Biochemist: The target is the acetyl-CoA carboxylase biotin carboxyl carrier protein subunit from Bacteroidota.

Target sequence: MDQLIKAMGYADKKIQAFKELKAPMPGLILEIQVSEGQDIEEGDTLLILEAMKMENVIKAPGSGKVKRILLEKGAKVDKNEVIIEMA

Starting nanobody: QVQLQESGGGLVQAGGSLRLSCAASGSTDRIDEMGWYRQAPGKQRELVAVIRGVETEYADSVKGRFTISRDNAKNTVYLQMDSLRPEDTAVYYCNAEVFLGVIVSYWGQGTQVTVSS

The predicted pose of the binder on its target:
């Protein structure tokens, strides 16, 4: 019972936290390392974002499947702009 | 943004010790985890040690020889490396991770550790 409740709570939290990948800061998309339809897990590299002259590695906060990639290499993004939708 | 600067690398004899330091600057109040990774020539970068709050984790190859610690007042993590072996020769990289809806991973430039026999 406790293990099931914890697993369900954990899964719900990840689903709520990772329906959309939003830019954590303004920057320039240097590389996108995932494709539409790809299954991903927590910690997988999704993209590289240049901010303040530094490359920032953006990793998945949880598991899921990529539905759509809304922006591409070379796009400028603002903080909280959606880059990737999850299925 | 988080910037990381490693120091303390160098040449040391087998059996010796080194202490690496990694100073974090910028938006350091949001750092959730810091750690050390290493990369030897021809090998992939591998985890050495991580610290999150009071919890620590070590690679099996360094357990009992290396100790990670953190000085929150200075936003600095340390790697005390004792009983060094030639196999510990690598570039050691500091890493910090921040949760901002996604995981943002920041890396230092690396510091060379060379252990001679």
């Amino acid at each position: 019972m406790d293990q099931l409740i914890k697993a369900m709570g954990y899964a719900d939290k990840k689903i709520q936290a990772f329906k959309e990948l939003k830019a954590p800061m303004p920057g320039l998309i240097l590389e996108i390392q995932v494709s539409e339809g790809q299954d991903i897990e927590e910690g997988d590299t999704l993209l590289i974002l240049e901010a303040m002259k530094m490359e920032n590695v953006i990793k998945a906060p949880g598991s899921g499947k990529v539905k759509r990639i809304l922006l591409e290499k070379g796009a400028k993004v603002d903080k909280n702009e959606v880059i990737i939708e999850m299925a | 943004q988080v910037q990381l600067q490693e120091s303390g690398g160098g040449l040391v004899q087998a059996g010796g010790s080194l202490r690496l330091s990694c100073a974090a600057s910028g938006s350091t109040d949001r750092i959730d985890e810091m750690g050390w990774y290493r990369q030897a020539p021809g090998k992939q970068r591998e985890l050495v040690a991580v610290i999150r709050g009071v919890e620590t984790e070590y690679a099996d190859s360094v357990k009992g020889r290396f100790t990670i610690s953190r000085d929150n007042a200075k936003n600095t993590v340390y790697l005390q490396m004792d009983s060094l072996r030639p196999e510990d020769t690598a570039v050691y990289y500091c890493n910090a991770e921040v949760f901002l809806g996604v995981i943002v991973s920041y890396w230092g430039q690396g510091t060379q550790v060379t252990v001679s026999s």

Structural biologist: All structures and effects on binding here are computed estimates, untested by experiment.

Biochemist: Numbering each chain sequentially, the first mutant changes the nanobody's R to S at position 30, I to D at 31, E to D at 97 and S to Q at 105. What happens?

Structural biologist: It is expected to enhance affinity greatly and becomes the running best. In CDR3, D97 keeps the salt bridge to target K59, packs against it and adds a backbone hydrogen bond with target Y10. Q105 preserves the main-chain bond to target V57 but stops packing on it. Positions 30 and 31 in CDR1 make no lasting contact either way. The nanobody also shifts, bringing its R52 against target G9, so no single replacement can take the credit.

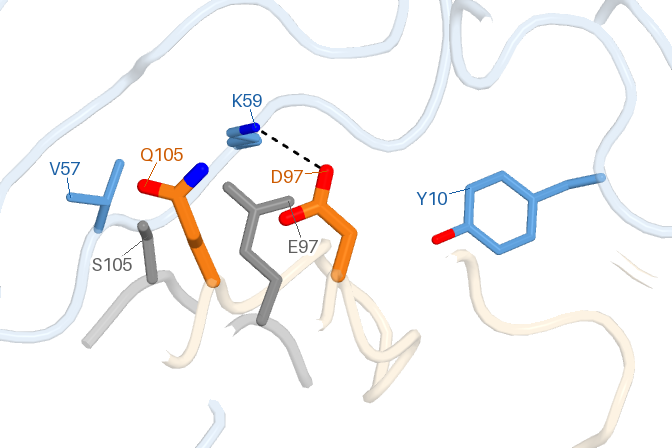
S to Q at 105 and E to D at 97, with old side chains gray, new ones orange, and target Y10, V57 and K59 blue. Here and below, any dashes link polar atoms that lie close in one sampled model; a bond that most other predictions lack is treated as absent in the text.

Biochemist: What about R to W at 52, D to S at 97 and Y to L at 106?

Structural biologist: Affinity is expected to fall sharply, and no reliable binding arrangement emerges. R52, in CDR2, hydrogen-bonds to the backbone of target G9 and rests against Y10, which a rigid indole may not reproduce. Serine at 97 also removes the charge paired with target K59. Y106 only grazes the target.

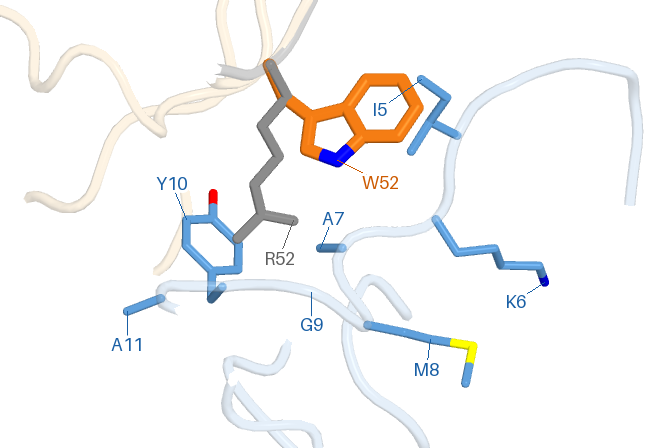
R to W at 52, overlaid on the earlier pose, near target G9 and Y10.

Biochemist: And E to D at 33, T to P at 56, I to V at 103 and Y to Q at 106?

Structural biologist: These are expected to reduce affinity greatly, leaving the placement uncertain. I103 lies against target Y10, K59 and P61, and E33 against target I5, so shortening them may loosen the fit. T56 has no stable contact, although proline could distort CDR2.

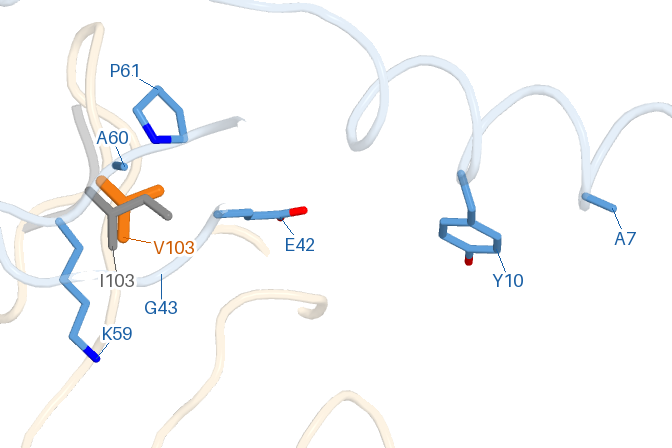
I to V at 103, near target Y10, K59 and P61.

Biochemist: Suppose we take R to E at 52, F to D at 99 and Q to S at 105.

Structural biologist: Expect a large reduction in affinity, with no dependable model of the complex. Glutamate cannot donate R52's hydrogen bond to target G9. Aspartate puts a small charged group where F99 meets the rings of target Y10 and P61. Either could outweigh whatever serine does at 105.

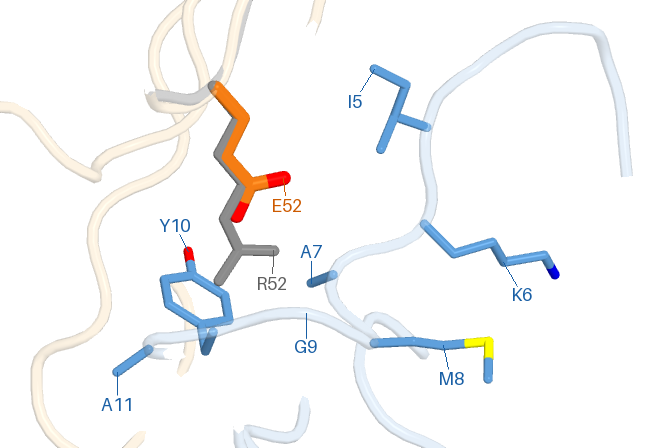
R to E at 52, overlaid on the earlier pose, near target G9 and Y10.

Biochemist: How do D to S at 31, D to E at 32, Y to F at 58 and F to L at 99 fare?

Structural biologist: Together they are expected to reduce affinity strongly, and the binding mode is unresolved. The nanobody's D31 and Y58 lack stable contacts, and D32 merely brushes target Y10. That makes F99 the likeliest suspect: leucine stays hydrophobic but offers Y10 no flat aromatic face.

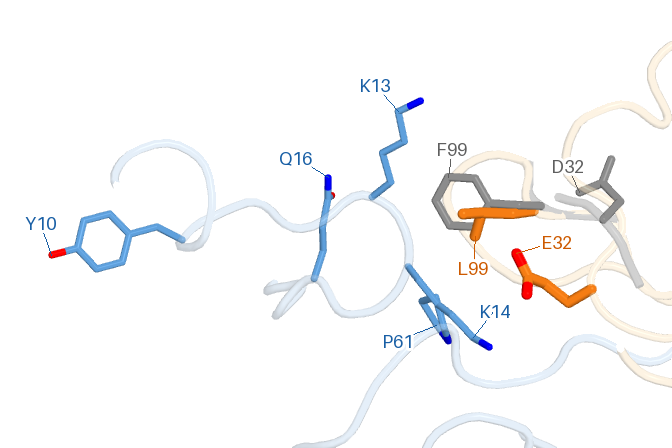
F to L at 99 and D to E at 32, near target Y10, K14 and P61.

Biochemist: Next come R to Q at 52, E to K at 57, L to F at 100 and G to S at 101.

Structural biologist: A steep drop in affinity is expected, without a trustworthy placement. Glutamine may not reach target G9 as arginine does, and phenylalanine may fit target P24 less well than leucine. The nanobody's E57 and G101 have only marginal contacts, though losing glycine could strain the CDR3 turn.

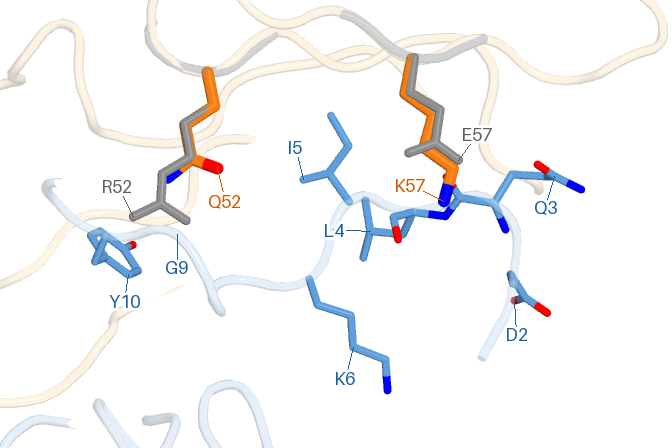
R to Q at 52 and E to K at 57, overlaid on the earlier pose, near target L4, G9 and Y10.

Biochemist: What follows from S to I at 30, E to R at 55, D to E at 97 and Q to S at 105?

Structural biologist: This mutant is expected to reduce affinity. E97 retains the salt bridge to target K59 but loses the Y10 hydrogen bond. S105 keeps its backbone bond to target V57 but no longer packs against K59. Positions 30 and 55 stay out of steady contact, while the nanobody shifts and R52 loses its packing on target G9. The thinner interface may explain the decline.

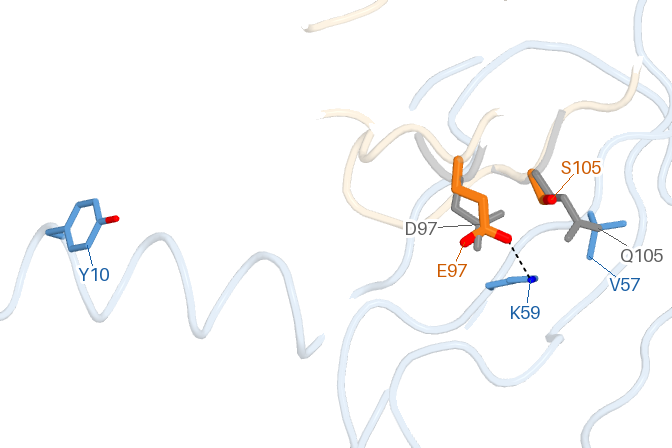
D to E at 97 and Q to S at 105, near target Y10, V57 and K59.

Biochemist: Now consider E to W at 33, R to N at 52, V to M at 104 and Q to D at 105.

Structural biologist: Affinity is expected to be greatly reduced, and the complex cannot be modeled convincingly. V104 nestles against target P24, M25 and I58, where the longer methionine may crowd. Aspartate is a poor strand former, which could disturb the backbone bond from 105 to target V57. The contacts of E33 with target I5 and R52 with G9 are also at risk.

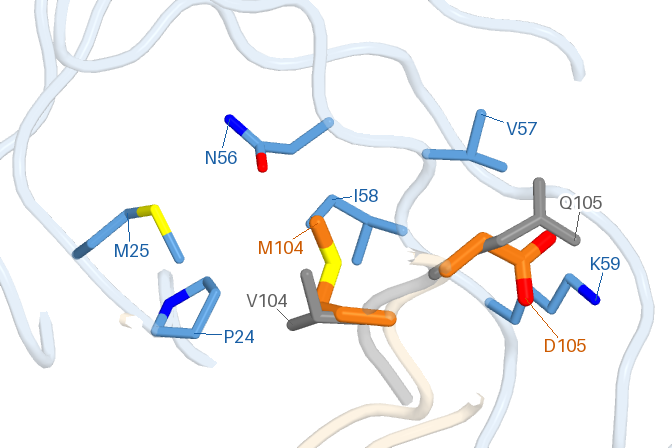
V to M at 104 and Q to D at 105, overlaid on the earlier pose, near target P24, V57 and I58.

Biochemist: What of D to E at 97, Q to S at 105 and Y to N at 106?

Structural biologist: The combination is expected to enhance affinity, making it the running best. Whereas Y106 only skims target M25 and N56, N106 packs against M54 and hydrogen-bonds to N56 and the E55 backbone. The nanobody's Q1 and Q3 gain contacts with target N56 and M54, respectively. E97 keeps the K59 salt bridge without the Y10 bond, S105 packs against V57 and K59, and F99 leaves target P61. The same replacements at 97 and 105 appear in a losing mutant, so the small amide at 106 is the probable benefit, though that mutant differs elsewhere too.

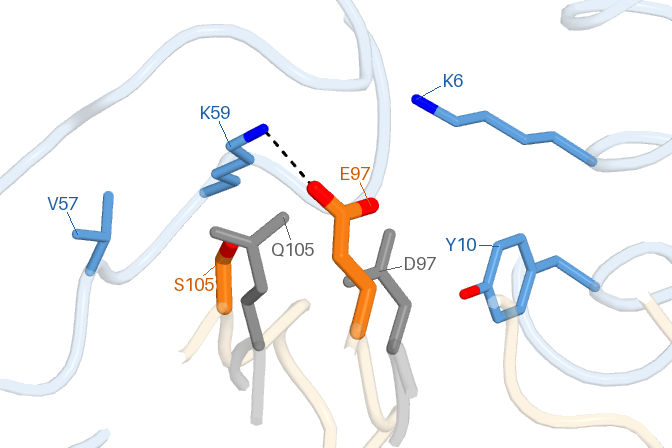
Q to S at 105 and D to E at 97, near target Y10, V57 and K59.

Biochemist: From there, what do F to I at 99, I to V at 103 and S to N at 105 do?

Structural biologist: They are expected to reduce affinity considerably, with no clear docking position. F99 now sits against target Y10 and K14, and isoleucine lacks its ring. Valine offers less surface to target K59 and P61, while asparagine may suit the strand pairing with V57 poorly.

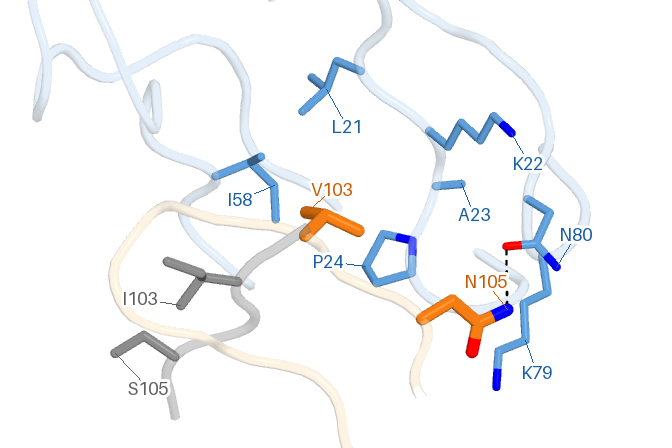
I to V at 103 and S to N at 105, with target L21, P24 and I58 drawn.

Biochemist: And F to H at 99, G to L at 101 and N to H at 106?

Structural biologist: Here a major loss of affinity is expected, and the placement is unreliable. Histidine is more polar than F99 and may pack less well on target Y10. At 106, its ring may miss asparagine's hydrogen bonds to target E55 and N56. Leucine adds bulk where G101 just brushes target P61.

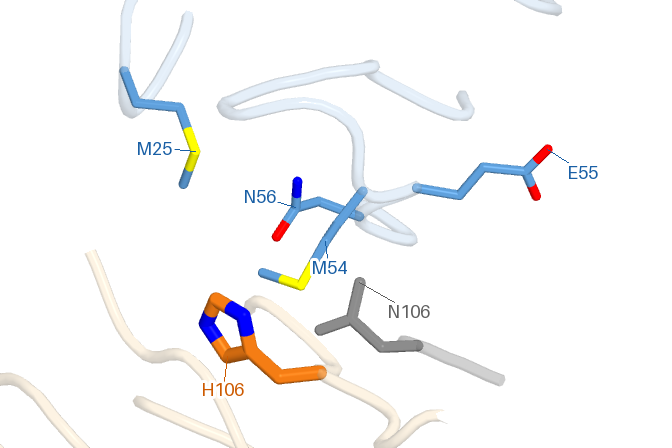
N to H at 106, near target M54, E55 and N56.

Biochemist: Another mutant has E to S at 57, F to W at 99 and S to N at 105.

Structural biologist: That is expected to reduce affinity greatly, giving no credible complex. The nanobody's E57 has no lasting contact. Tryptophan may be too large beside target Y10 and K14, but asparagine at 105 recurs, so I cannot separate their effects.

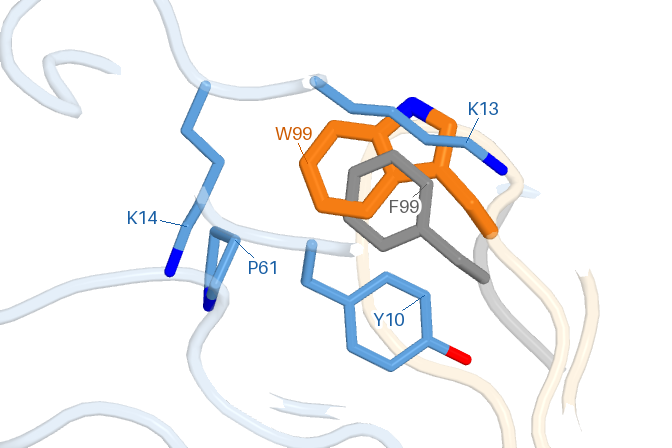
F to W at 99, near target Y10 and K14.

Biochemist: How about R to K at 52, E to V at 97 and L to V at 100?

Structural biologist: Expected affinity falls substantially, and the orientation is unsettled. R52 now only grazes target K6 and Y10, and lysine keeps its charge. More plausibly, valine at 97 costs the salt bridge to target K59, while valine at 100 has less reach toward P24.

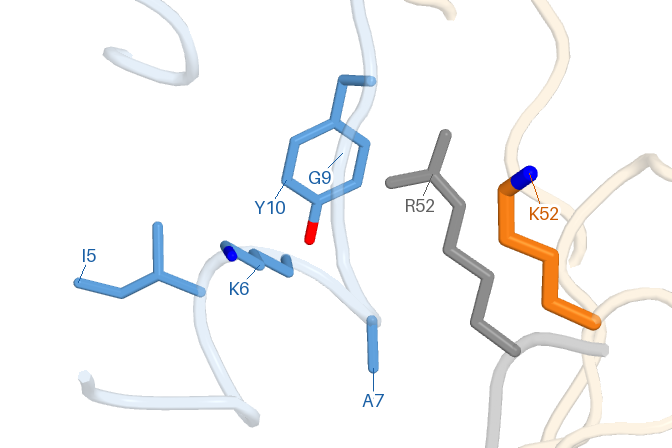
R to K at 52, near target K6 and Y10.

Biochemist: Take D to N at 31, E to D at 97 and L to E at 100.

Structural biologist: These are expected to reduce affinity markedly. Position 31 remains out of steady contact and D97 keeps the bridge to target K59, but E100 scarcely meets target P24, where leucine packs. The nanobody shifts, losing N106's hydrogen bonds to target E55 and N56 and Q1's packing on N56. Since aspartate at 97 appears in an earlier winner, I suspect the charge beside nonpolar P24.

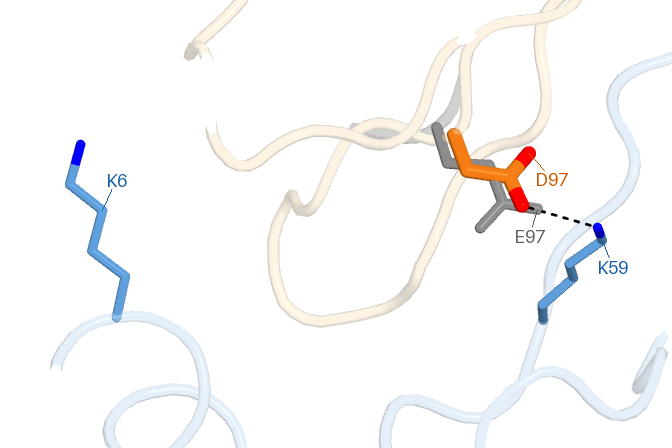
E to D at 97, near target K6 and K59.

Biochemist: What happens with V to L at 102, I to Q at 103 and S to L at 105?

Structural biologist: The expectation is greatly reduced affinity, with no secure placement. V102 fits against target L21, P24 and I58, where leucine may be too long. I103 and S105 form the backbone bonds to target K59 and V57, and changing both side chains could unsettle that pairing.

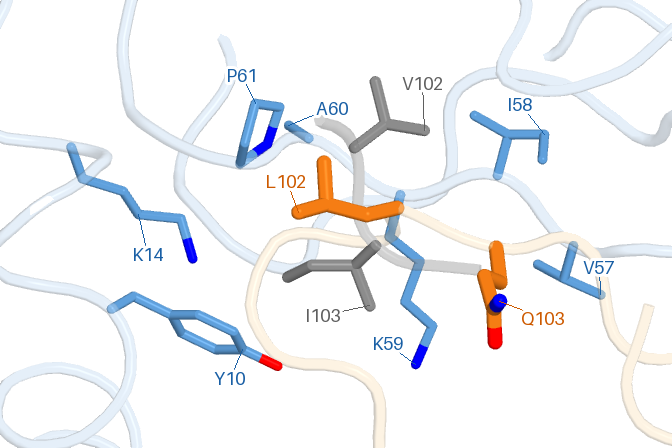
I to Q at 103 and V to L at 102, overlaid on the earlier pose, near target I58, K59 and P61.

Biochemist: And E to L at 33, R to L at 52, L to Q at 100 and S to A at 105?

Structural biologist: Affinity is expected to drop heavily, and no convincing complex forms. Glutamine brings a polar group to target P24, and alanine removes the hydroxyl beside target V57 and K59. Positions 33 and 52 now have little contact, so the interface says little about their share.

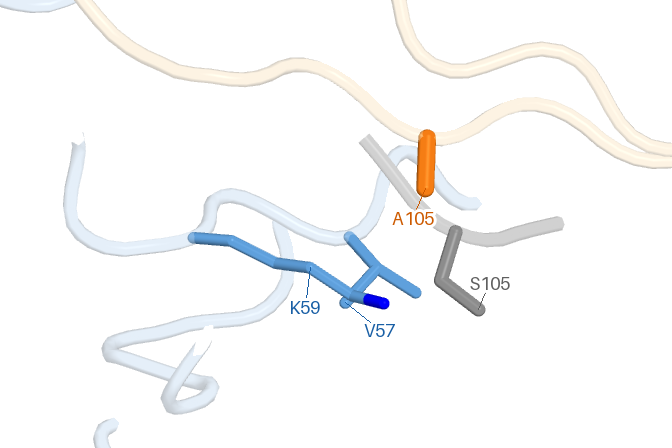
S to A at 105, near target V57 and K59.

Biochemist: Then E to T at 33, F to W at 99, L to Q at 100 and I to E at 103?

Structural biologist: This set is expected to reduce affinity greatly, again without a reliable placement. E33 has no stable contact, but the others alter packing on target Y10, P24 and P61. Glutamate at 103 could attract target K59, yet it sacrifices isoleucine's nonpolar surface.

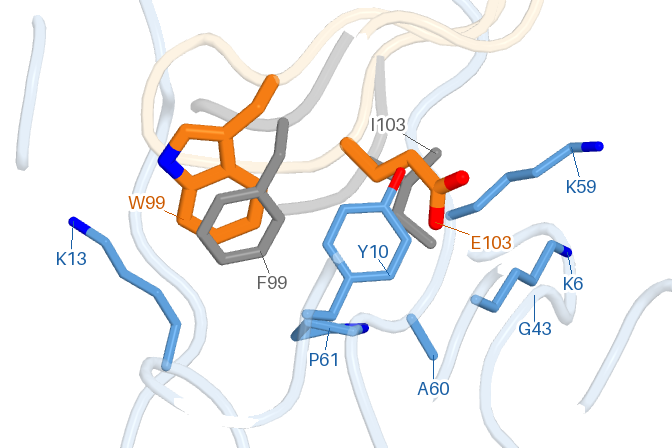
I to E at 103 and F to W at 99, overlaid on the earlier pose, near target Y10, K59 and P61.

Biochemist: What about E to P at 97, V to P at 102 and S to L at 105?

Structural biologist: A large reduction in affinity is expected, with the binding mode undetermined. Proline at 97 removes the salt bridge to target K59. At 102, it could kink the loop where valine meets target L21, P24 and I58. Leucine may also crowd the space beside V57.

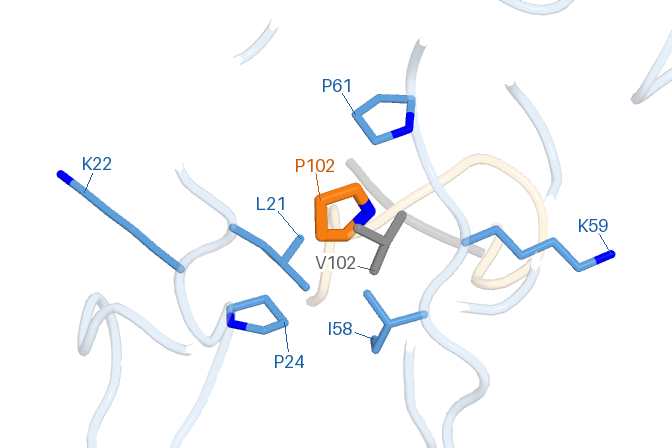
V to P at 102, near target L21, P24 and I58.

Biochemist: Which design comes out best overall?

Structural biologist: It carries R to S at 30, I to D at 31 and Y to N at 106, with 97 and 105 back to their starting residues. It is expected to enhance affinity greatly over the start, though its modeled interface is only moderately certain.

Final nanobody: QVQLQESGGGLVQAGGSLRLSCAASGSTDSDDEMGWYRQAPGKQRELVAVIRGVETEYADSVKGRFTISRDNAKNTVYLQMDSLRPEDTAVYYCNAEVFLGVIVSNWGQGTQVTVSS

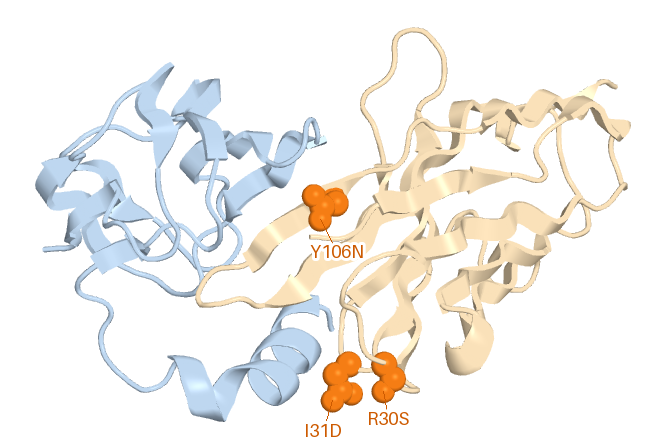
The whole final complex, with the target pale blue, the nanobody pale orange and side chains differing from the start as orange spheres.

Biochemist: So what does this target want from a binder?

Structural biologist: The predictions favor a CDR3 strand whose I103 and S105 pair with the backbone of target K59 and V57. Around it, they favor an acid at 97 for K59, phenylalanine at 99 against Y10 and K14, leucine at 100 on P24, and valines at 102 and 104 against P24 and I58. A small amide at 106 suits target E55 and N56, supported by the nanobody's Q1 and Q3 near M54.

They argue against losing that acid, putting polar groups on the hydrophobic contacts, or adding bulk or proline around the CDR3 turn. Every mutant replacing the nanobody's R52 or F99 also fares badly. Because replacements always come in groups, each preference remains an inference.